A proline in a surface loop stands out at this site, with a tryptophan, a leucine and a tyrosine of the binder gathered around it. The target is a bacterial N-(5'-phosphoribosyl)anthranilate isomerase, an enzyme of tryptophan biosynthesis, and the binder is a nanobody.

Target sequence: MNVRVKICGITRRQDAEHAIACGADALGLVFYPGSPRYVELEAACRLVEGLPPFVSLVGLFVNADAETIRRTAAACRLDLVQLHGDESPEDCRLPGLKVIKALRVRDRQSLQRVDDYRVDGLLLDAWCPESYGGTGKTFDWELAAGLARRRPLILAGGLNPDNVAEAVRRVAPFAVDVSSGVESSPGIKDPAKVAAFIANARKNAPAEDGVGGGVNC

Starting nanobody: EVQLVESGGGVVQPGGSLRLSCAASGFTFSNQAMWWYRQAAGIERELIASIVRSGGIYYVKSVKGRFTISRDNSENTMYLQMNSLRAEDTGLYYCATVGPTNTSLVEPDHWGQGTLVTVSS

Backbone model:
Amino acid sequence: MNVRVKICGITRRQDAEHAIACGADALGLVFYPGSPRYVELEAACRLVEGLPPFVSLVGLFVNADAETIRRTAAACRLDLVQLHGDESPEDCRLPGLKVIKALRVRDRQSLQRVDDYRVDGLLLDAWCPESYGGTGKTFDWELAAGLARRRPLILAGGLNPDNVAEAVRRVAPFAVDVSSGVESSPGIKDPAKVAAFIANARKNAPAEDGVGGGVNC
Amino acid sequence: EVQLVESGGGVVQPGGSLRLSCAASGFTFSNQAMWWYRQAAGIERELIASIVRSGGIYYVKSVKGRFTISRDNSENTMYLQMNSLRAEDTGLYYCATVGPTNTSLVEPDHWGQGTLVTVSS
Repeated sequence: MNVRVKICGITRRQDAEHAIACGADALGLVFYPGSPRYVELEAACRLVEGLPPFVSLVGLFVNADAETIRRTAAACRLDLVQLHGDESPEDCRLPGLKVIKALRVRDRQSLQRVDDYRVDGLLLDAWCPESYGGTGKTFDWELAAGLARRRPLILAGGLNPDNVAEAVRRVAPFAVDVSSGVESSPGIKDPAKVAAFIANARKNAPAEDGVGGGVNC
Repeated sequence: EVQLVESGGGVVQPGGSLRLSCAASGFTFSNQAMWWYRQAAGIERELIASIVRSGGIYYVKSVKGRFTISRDNSENTMYLQMNSLRAEDTGLYYCATVGPTNTSLVEPDHWGQGTLVTVSS
């Protein structure tokens, strides 16, 4: 089994190229202007122009209307869209696009309705209050493992080169996602951390009895 | 410690203008992403304008063409020039930024106390 790796919050061409060279399976571009990692549409299109095949481009949106999502996806030739806000299951129905719905552990209502989200992948953002382990290293791994057995789960939130191997072993997700955990400052990737994150995510991959997410390549 | 202090709010008639300032300290201001939010009574804060590290500028639809965000790195200050003000522009205006250890994908983590803008006849 090979866990997939998404590097999110790409704001610079050189960071995209380096992540690809290190073996990232997906790059995330943030199209929400409230994000410290936001990229303007025209800049994002220039950023991704000429990138090689076999890397997925994922656009992240927060509570955007479908017209905006489709226009942005067409302009930048996005492969998937990630809905990271309060989008309902109906909002996630975007014919012609692959959709990831991000769920936050603090959002109990959305987590209780997880089966209503008929989407191509679930991303679990492990932001947690300190009563749940605080920094993401122990937070909700049992919840995440349960979801990973049922759905293509992308584990996110608080991951970094030092904790990703353990997270993969404990959760067995379809993919891991990282943003700040591989940065030197918000929106600027640290090349050594990116390389280490990708290597460590794939280090000591479980044997056959360590199946995660139901995906084997 | 990151500190943001807004000023320039006041009472103005519809169609008038105000210029808000956000004085910043405690971090490297140059090229840092900065945001303006506003909050009307009883409503959640809404993002109205931003300037990101790359220099990209965003305005929410309701203010585009009327408001202009800018910054002066020599004064460590961000500005919001607000022209053609309308009653619906009334609210508390906050500036925000991201600290060097920010981990949030979708929101800034340092906020000012806000400056009140009232647009009324």

Every structure here is modelled, and every effect on binding is predicted from those models, not measured. Numbering is sequential along each chain, with no antibody scheme.

The proline is the target's P33, and around it sit the nanobody's W35, L47 and Y58. CDR3 meets the same loop at P36 and R37 and reaches the target's strands. Each trial is compared with the parent, the best design so far.

## Trial 1: V106I

Q: The binder's V106, in CDR3, rests against target Y32, V62 and H84. Evaluate V106I: better binder, worse binder, or equivalent?

A: A better binder, by prediction, and this variant becomes the parent. Isoleucine meets the same residues, so its extra carbon may simply fill the space more snugly.

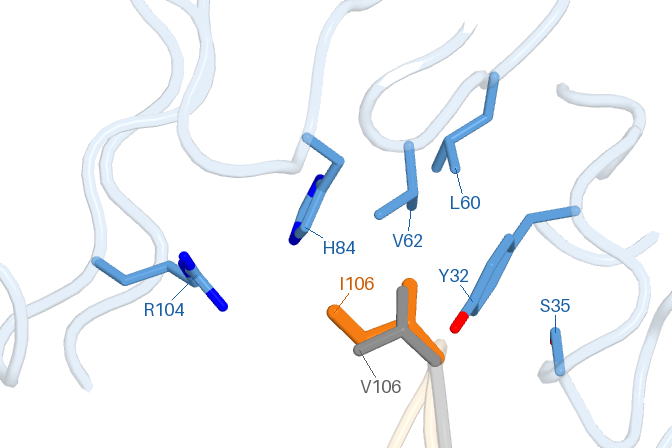
V106I, with the old side chain gray, the new one orange, and target residues including Y32, V62 and H84 blue. The close-ups each come from a single predicted structure, whose polar contacts are dashed; the text counts only contacts that most of the models share.

## Trial 2: W35S and Y58Q

Q: W35 in CDR1 hydrogen-bonds to the backbone of target P33 and covers G34 and P36, while Y58 in CDR2 leans on P33. In what direction, if any, would W35S with Y58Q move binding?

A: Sharply downward, in the prediction. The variant cannot be placed reliably on the target. Losing both aromatic rings probably leaves the proline uncovered, though neither substitution can be blamed alone.

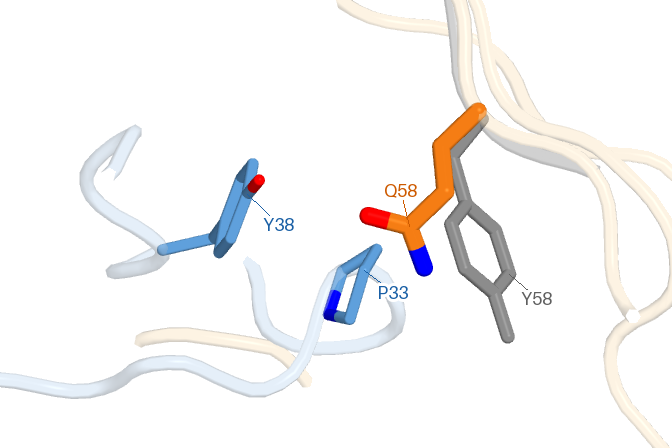
Y58Q, overlaid on the parent's pose, beside target P33 and Y38.

## Trial 3: R53S and Y58S

Q: In CDR2, R53 only grazes target P186, and Y58 lies against P33. Any binding benefit from R53S with Y58S?

A: None. The pair is a severe predicted liability, and no dependable complex emerges. Loss of the tyrosine ring is a plausible cause, but R53S may contribute.

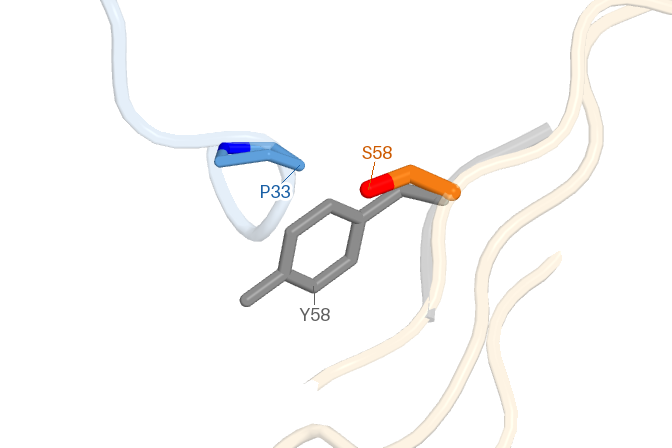
Y58S, overlaid on the parent's pose, beside target P33.

## Trial 4: V98M

Q: V98 in CDR3 touches target P36 and P186. Does V98M make a better binder, a worse one, or an equivalent?

A: A far worse one, as computed, with no trustworthy placement. The longer methionine may not fit where compact valine meets these rigid prolines.

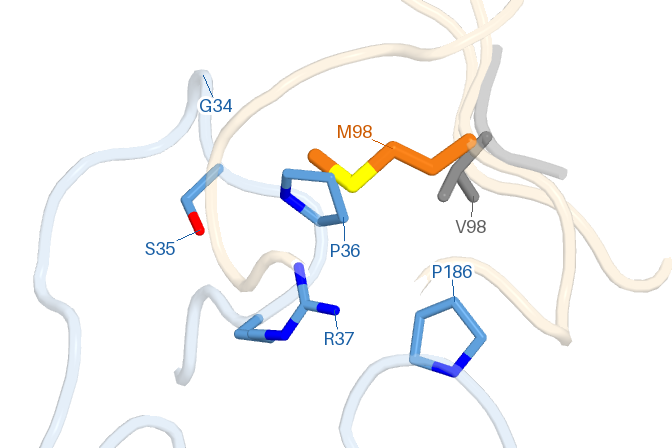
V98M, overlaid on the parent's pose, near target P36, R37 and P186.

## Trial 5: W35Y

Q: The binder's W35 donates a hydrogen bond to the backbone of target P33 and lies over G34 and P36. Which way, if any, would W35Y move binding?

A: Steeply downward, the model predicts, and the binding geometry becomes uncertain. An aromatic ring alone seems insufficient: tyrosine lacks tryptophan's broad face and holds its hydrogen-bond donor elsewhere.

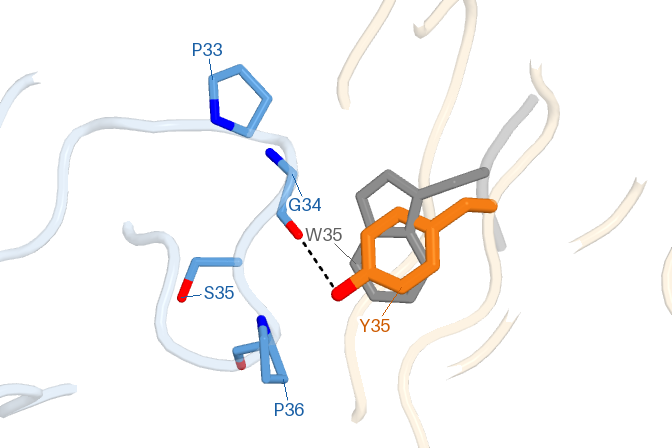
W35Y beside target P33, G34, S35 and P36.

## Trial 6: L105D

Q: L105 in CDR3 reaches target strand residues C8 and L60, and its backbone hydrogen-bonds to S35. Any binding benefit from L105D?

A: None. It's a predicted liability. Aspartate keeps the backbone bond and adds a hydrogen bond to target S179, while the backbone of binder I57 gains one to target E40. However, the C8 and L60 contacts disappear. The new bonds probably cannot repay the cost of putting a charge in a greasy recess.

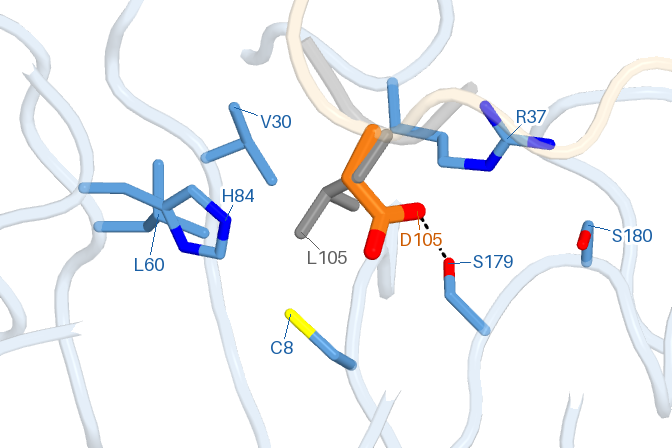
L105D among target residues including C8, L60 and S179.

## Trial 7: W35H and E107Y

Q: The binder's W35 bonds to target P33 and covers G34 and P36, which E107 in CDR3 merely brushes. Evaluate W35H with E107Y: better, worse, or equivalent?

A: Predicted to be far worse, with no convincing arrangement of the complex. Histidine offers a ring NH but much less surface than tryptophan, which could explain the loss. The bulky Y107 may also interfere.

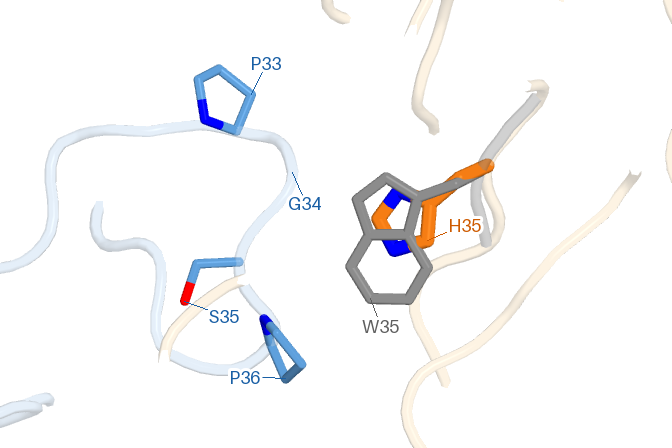
W35H, overlaid on the parent's pose, beside target P33 through P36.

## Trial 8: T103E and I106T

Q: In CDR3, T103 lightly touches target S180, and I106 sits against Y32, V62 and H84. In what direction, if any, would T103E with I106T move binding?

A: Upward, by prediction, and both substitutions enter the parent. E103 lies against target W127 and S180, while T106 retains only Y32. The added contact at 103 may outweigh what 106 gives up, or a small polar residue may suit 106; the trial cannot separate them.

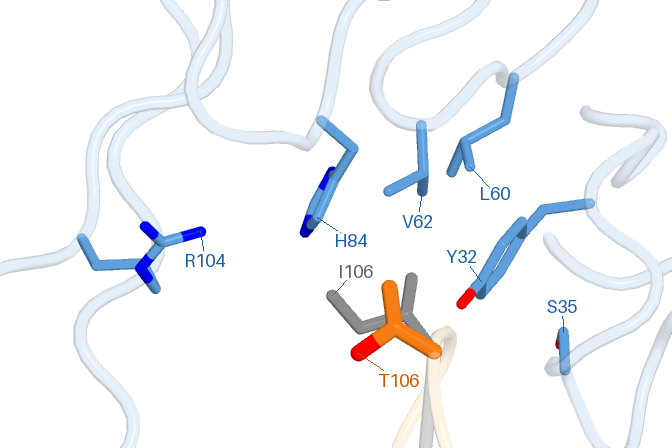
I106T near target Y32, V62 and H84.

## Trial 9: E103N and S104N

Q: The binder's E103 contacts target W127 and S180, and the backbone of its neighbour S104 hydrogen-bonds to target R37. Does binding benefit from E103N with S104N?

A: No, the predicted cost is large. N103 only skims S180, and N104 skims P36 and R37 without the hydrogen bond. Binder R53 gains contact with target I188, and binder I57 a backbone bond to target E40, but these apparently cannot offset a loosened CDR3.

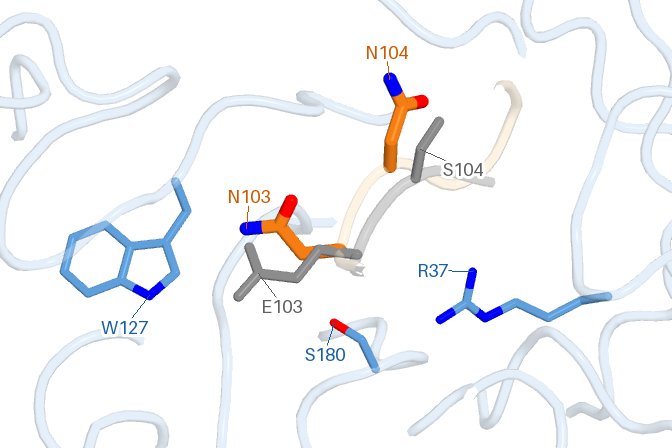
E103N and S104N with target R37, W127 and S180.

## Trial 10: Y58E and P108V

Q: The binder's Y58 rests on target P33, and P108 in CDR3 just reaches G34 and P36. Is the variant with Y58E and P108V better, worse, or equivalent?

A: Much worse, as modelled, and its position on the target is unresolved. Glutamate is probably a poor partner for P33, and removing the binder's own proline could also alter the shape of CDR3.

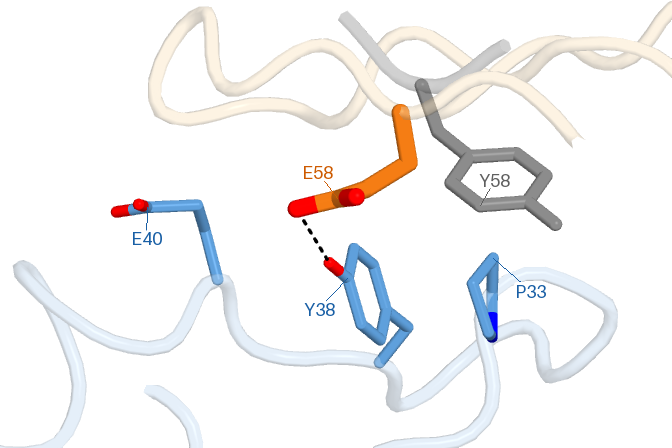
Y58E near target P33, Y38 and E40.

## Trial 11: Y58W

Q: The ring of binder Y58 meets target P33. Where, if anywhere, would Y58W move binding?

A: Downward, the prediction says. Tryptophan keeps P33 and adds target Y38, and the backbone of binder I57 bonds to target E40, but binder E103 loses its contact with target S180. The larger ring may shift the nanobody, gaining contact in one place at the expense of another.

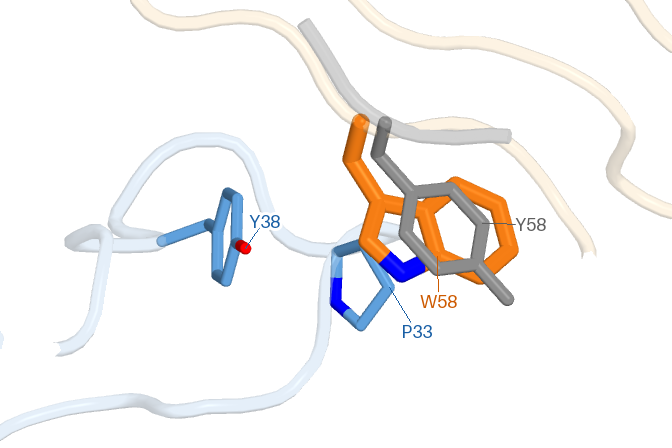
Y58W beside target P33 and Y38.

## Trial 12: V98I

Q: The binder's V98 nestles against target P36 and P186. Any binding benefit from V98I?

A: None. It's a major predicted liability. Isoleucine still meets both prolines, but binder V52 loses contact with target Y38. The contacts hardly explain so large a drop, although together with V98M it suggests there is little room beyond valine.

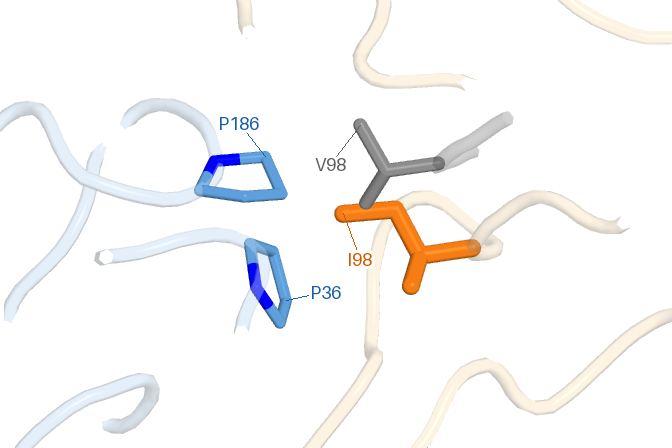
V98I with target P36 and P186.

## Trial 13: E103F and E107D

Q: The binder's E103 lies against target W127 and S180, while E107 grazes G34 and P36. Evaluate E103F with E107D: better binder, worse binder, or equivalent?

A: A far worse binder, by prediction, with no reliable structure to inspect. Phenylalanine may be too bulky here, or the shorter aspartate may place its charge badly.

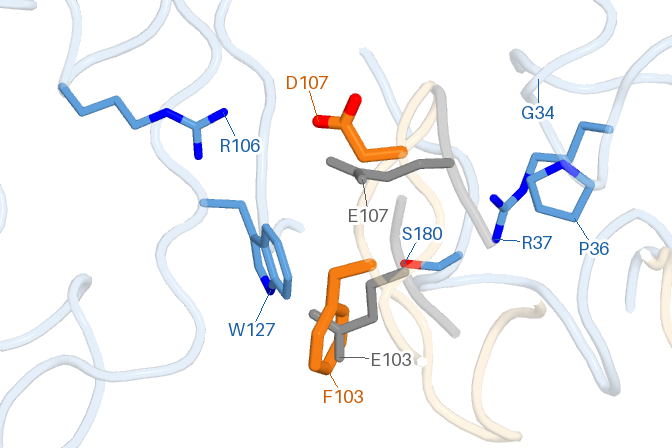
E103F and E107D near target G34, P36, W127 and S180.

## Trial 14: E103T and E107M

Q: The parent still has E103 on target W127 and S180, and E107 at the fringe of G34 and P36. In what direction, if any, would E103T with E107M move binding?

A: Upward, as computed, and this variant becomes the parent. T103 contacts S180, M107 still only brushes G34 and P36, and the binder's framework residue L47 gains contact with target Y32. Shedding two negative charges may make the interface cheaper to bury, but neither substitution is tested alone.

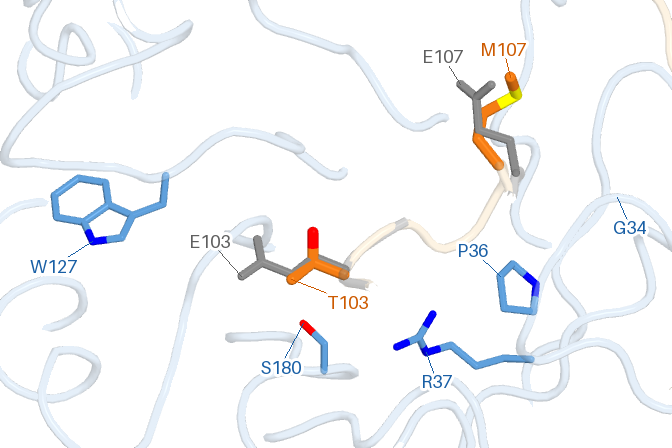
E103T and E107M near target G34, P36, W127 and S180.

## Trial 15: W35Y and T106I

Q: The binder's W35 bonds to the backbone of target P33 and covers G34 and P36, while T106 touches Y32. Any binding benefit from W35Y with T106I?

A: None; predicted binding falls heavily. Y35 keeps only G34. I106 regains target V62 and H84, and binder L105 regains target L60, yet these do not rescue the variant. Since W35Y alone also fares badly, the missing tryptophan is the likelier cause.

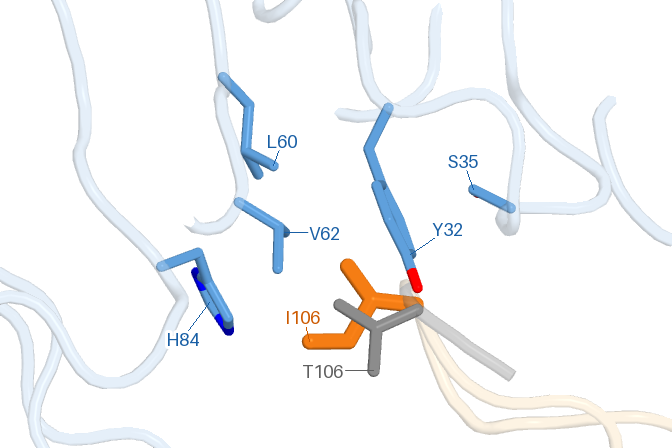
T106I near target Y32, V62 and H84.

## The resulting design

The best design comes from trial 14, and its predicted binding is far better than that of the start.

Final sequence: EVQLVESGGGVVQPGGSLRLSCAASGFTFSNQAMWWYRQAAGIERELIASIVRSGGIYYVKSVKGRFTISRDNSENTMYLQMNSLRAEDTGLYYCATVGPTNTSLTMPDHWGQGTLVTVSS

Because position 103 returns to threonine, the net substitutions are V106T and E107M. The interface is modelled with confidence and includes a salt bridge between the binder's framework K61 and target D65.

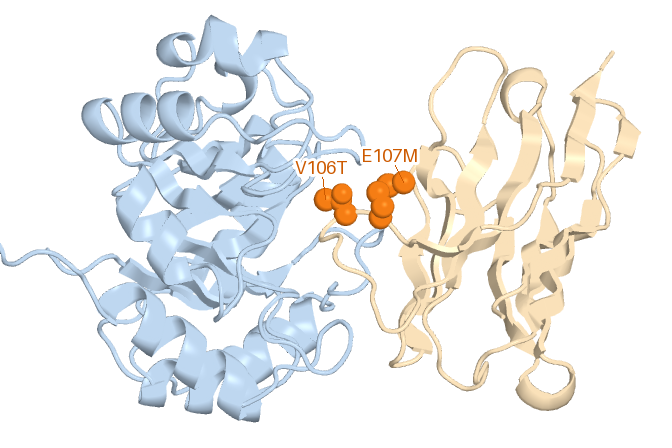
The whole final complex, with the target pale blue, the binder pale orange, and side chains that differ from the start as orange spheres.

## What this target wants

The predictions favor a binder that closely covers the target loop from Y32 to Y38. That means tryptophan at binder position 35, for its broad face and hydrogen bond to the P33 backbone, and tyrosine at 58, where even tryptophan does worse. Position 98 does best with compact valine against the target's prolines.

Further along CDR3, the favored designs keep the hydrogen bonds from N102 and S104 to target R37, and a hydrophobic leucine at 105 near target C8. Positions 103, 106 and 107 allow some variation, and threonine, threonine and methionine are the best combination tried.

The predictions argue against smaller side chains at 35, non-aromatic ones at 58, larger ones at 98 and a negative charge at 105, even when a substitution brings new contacts elsewhere.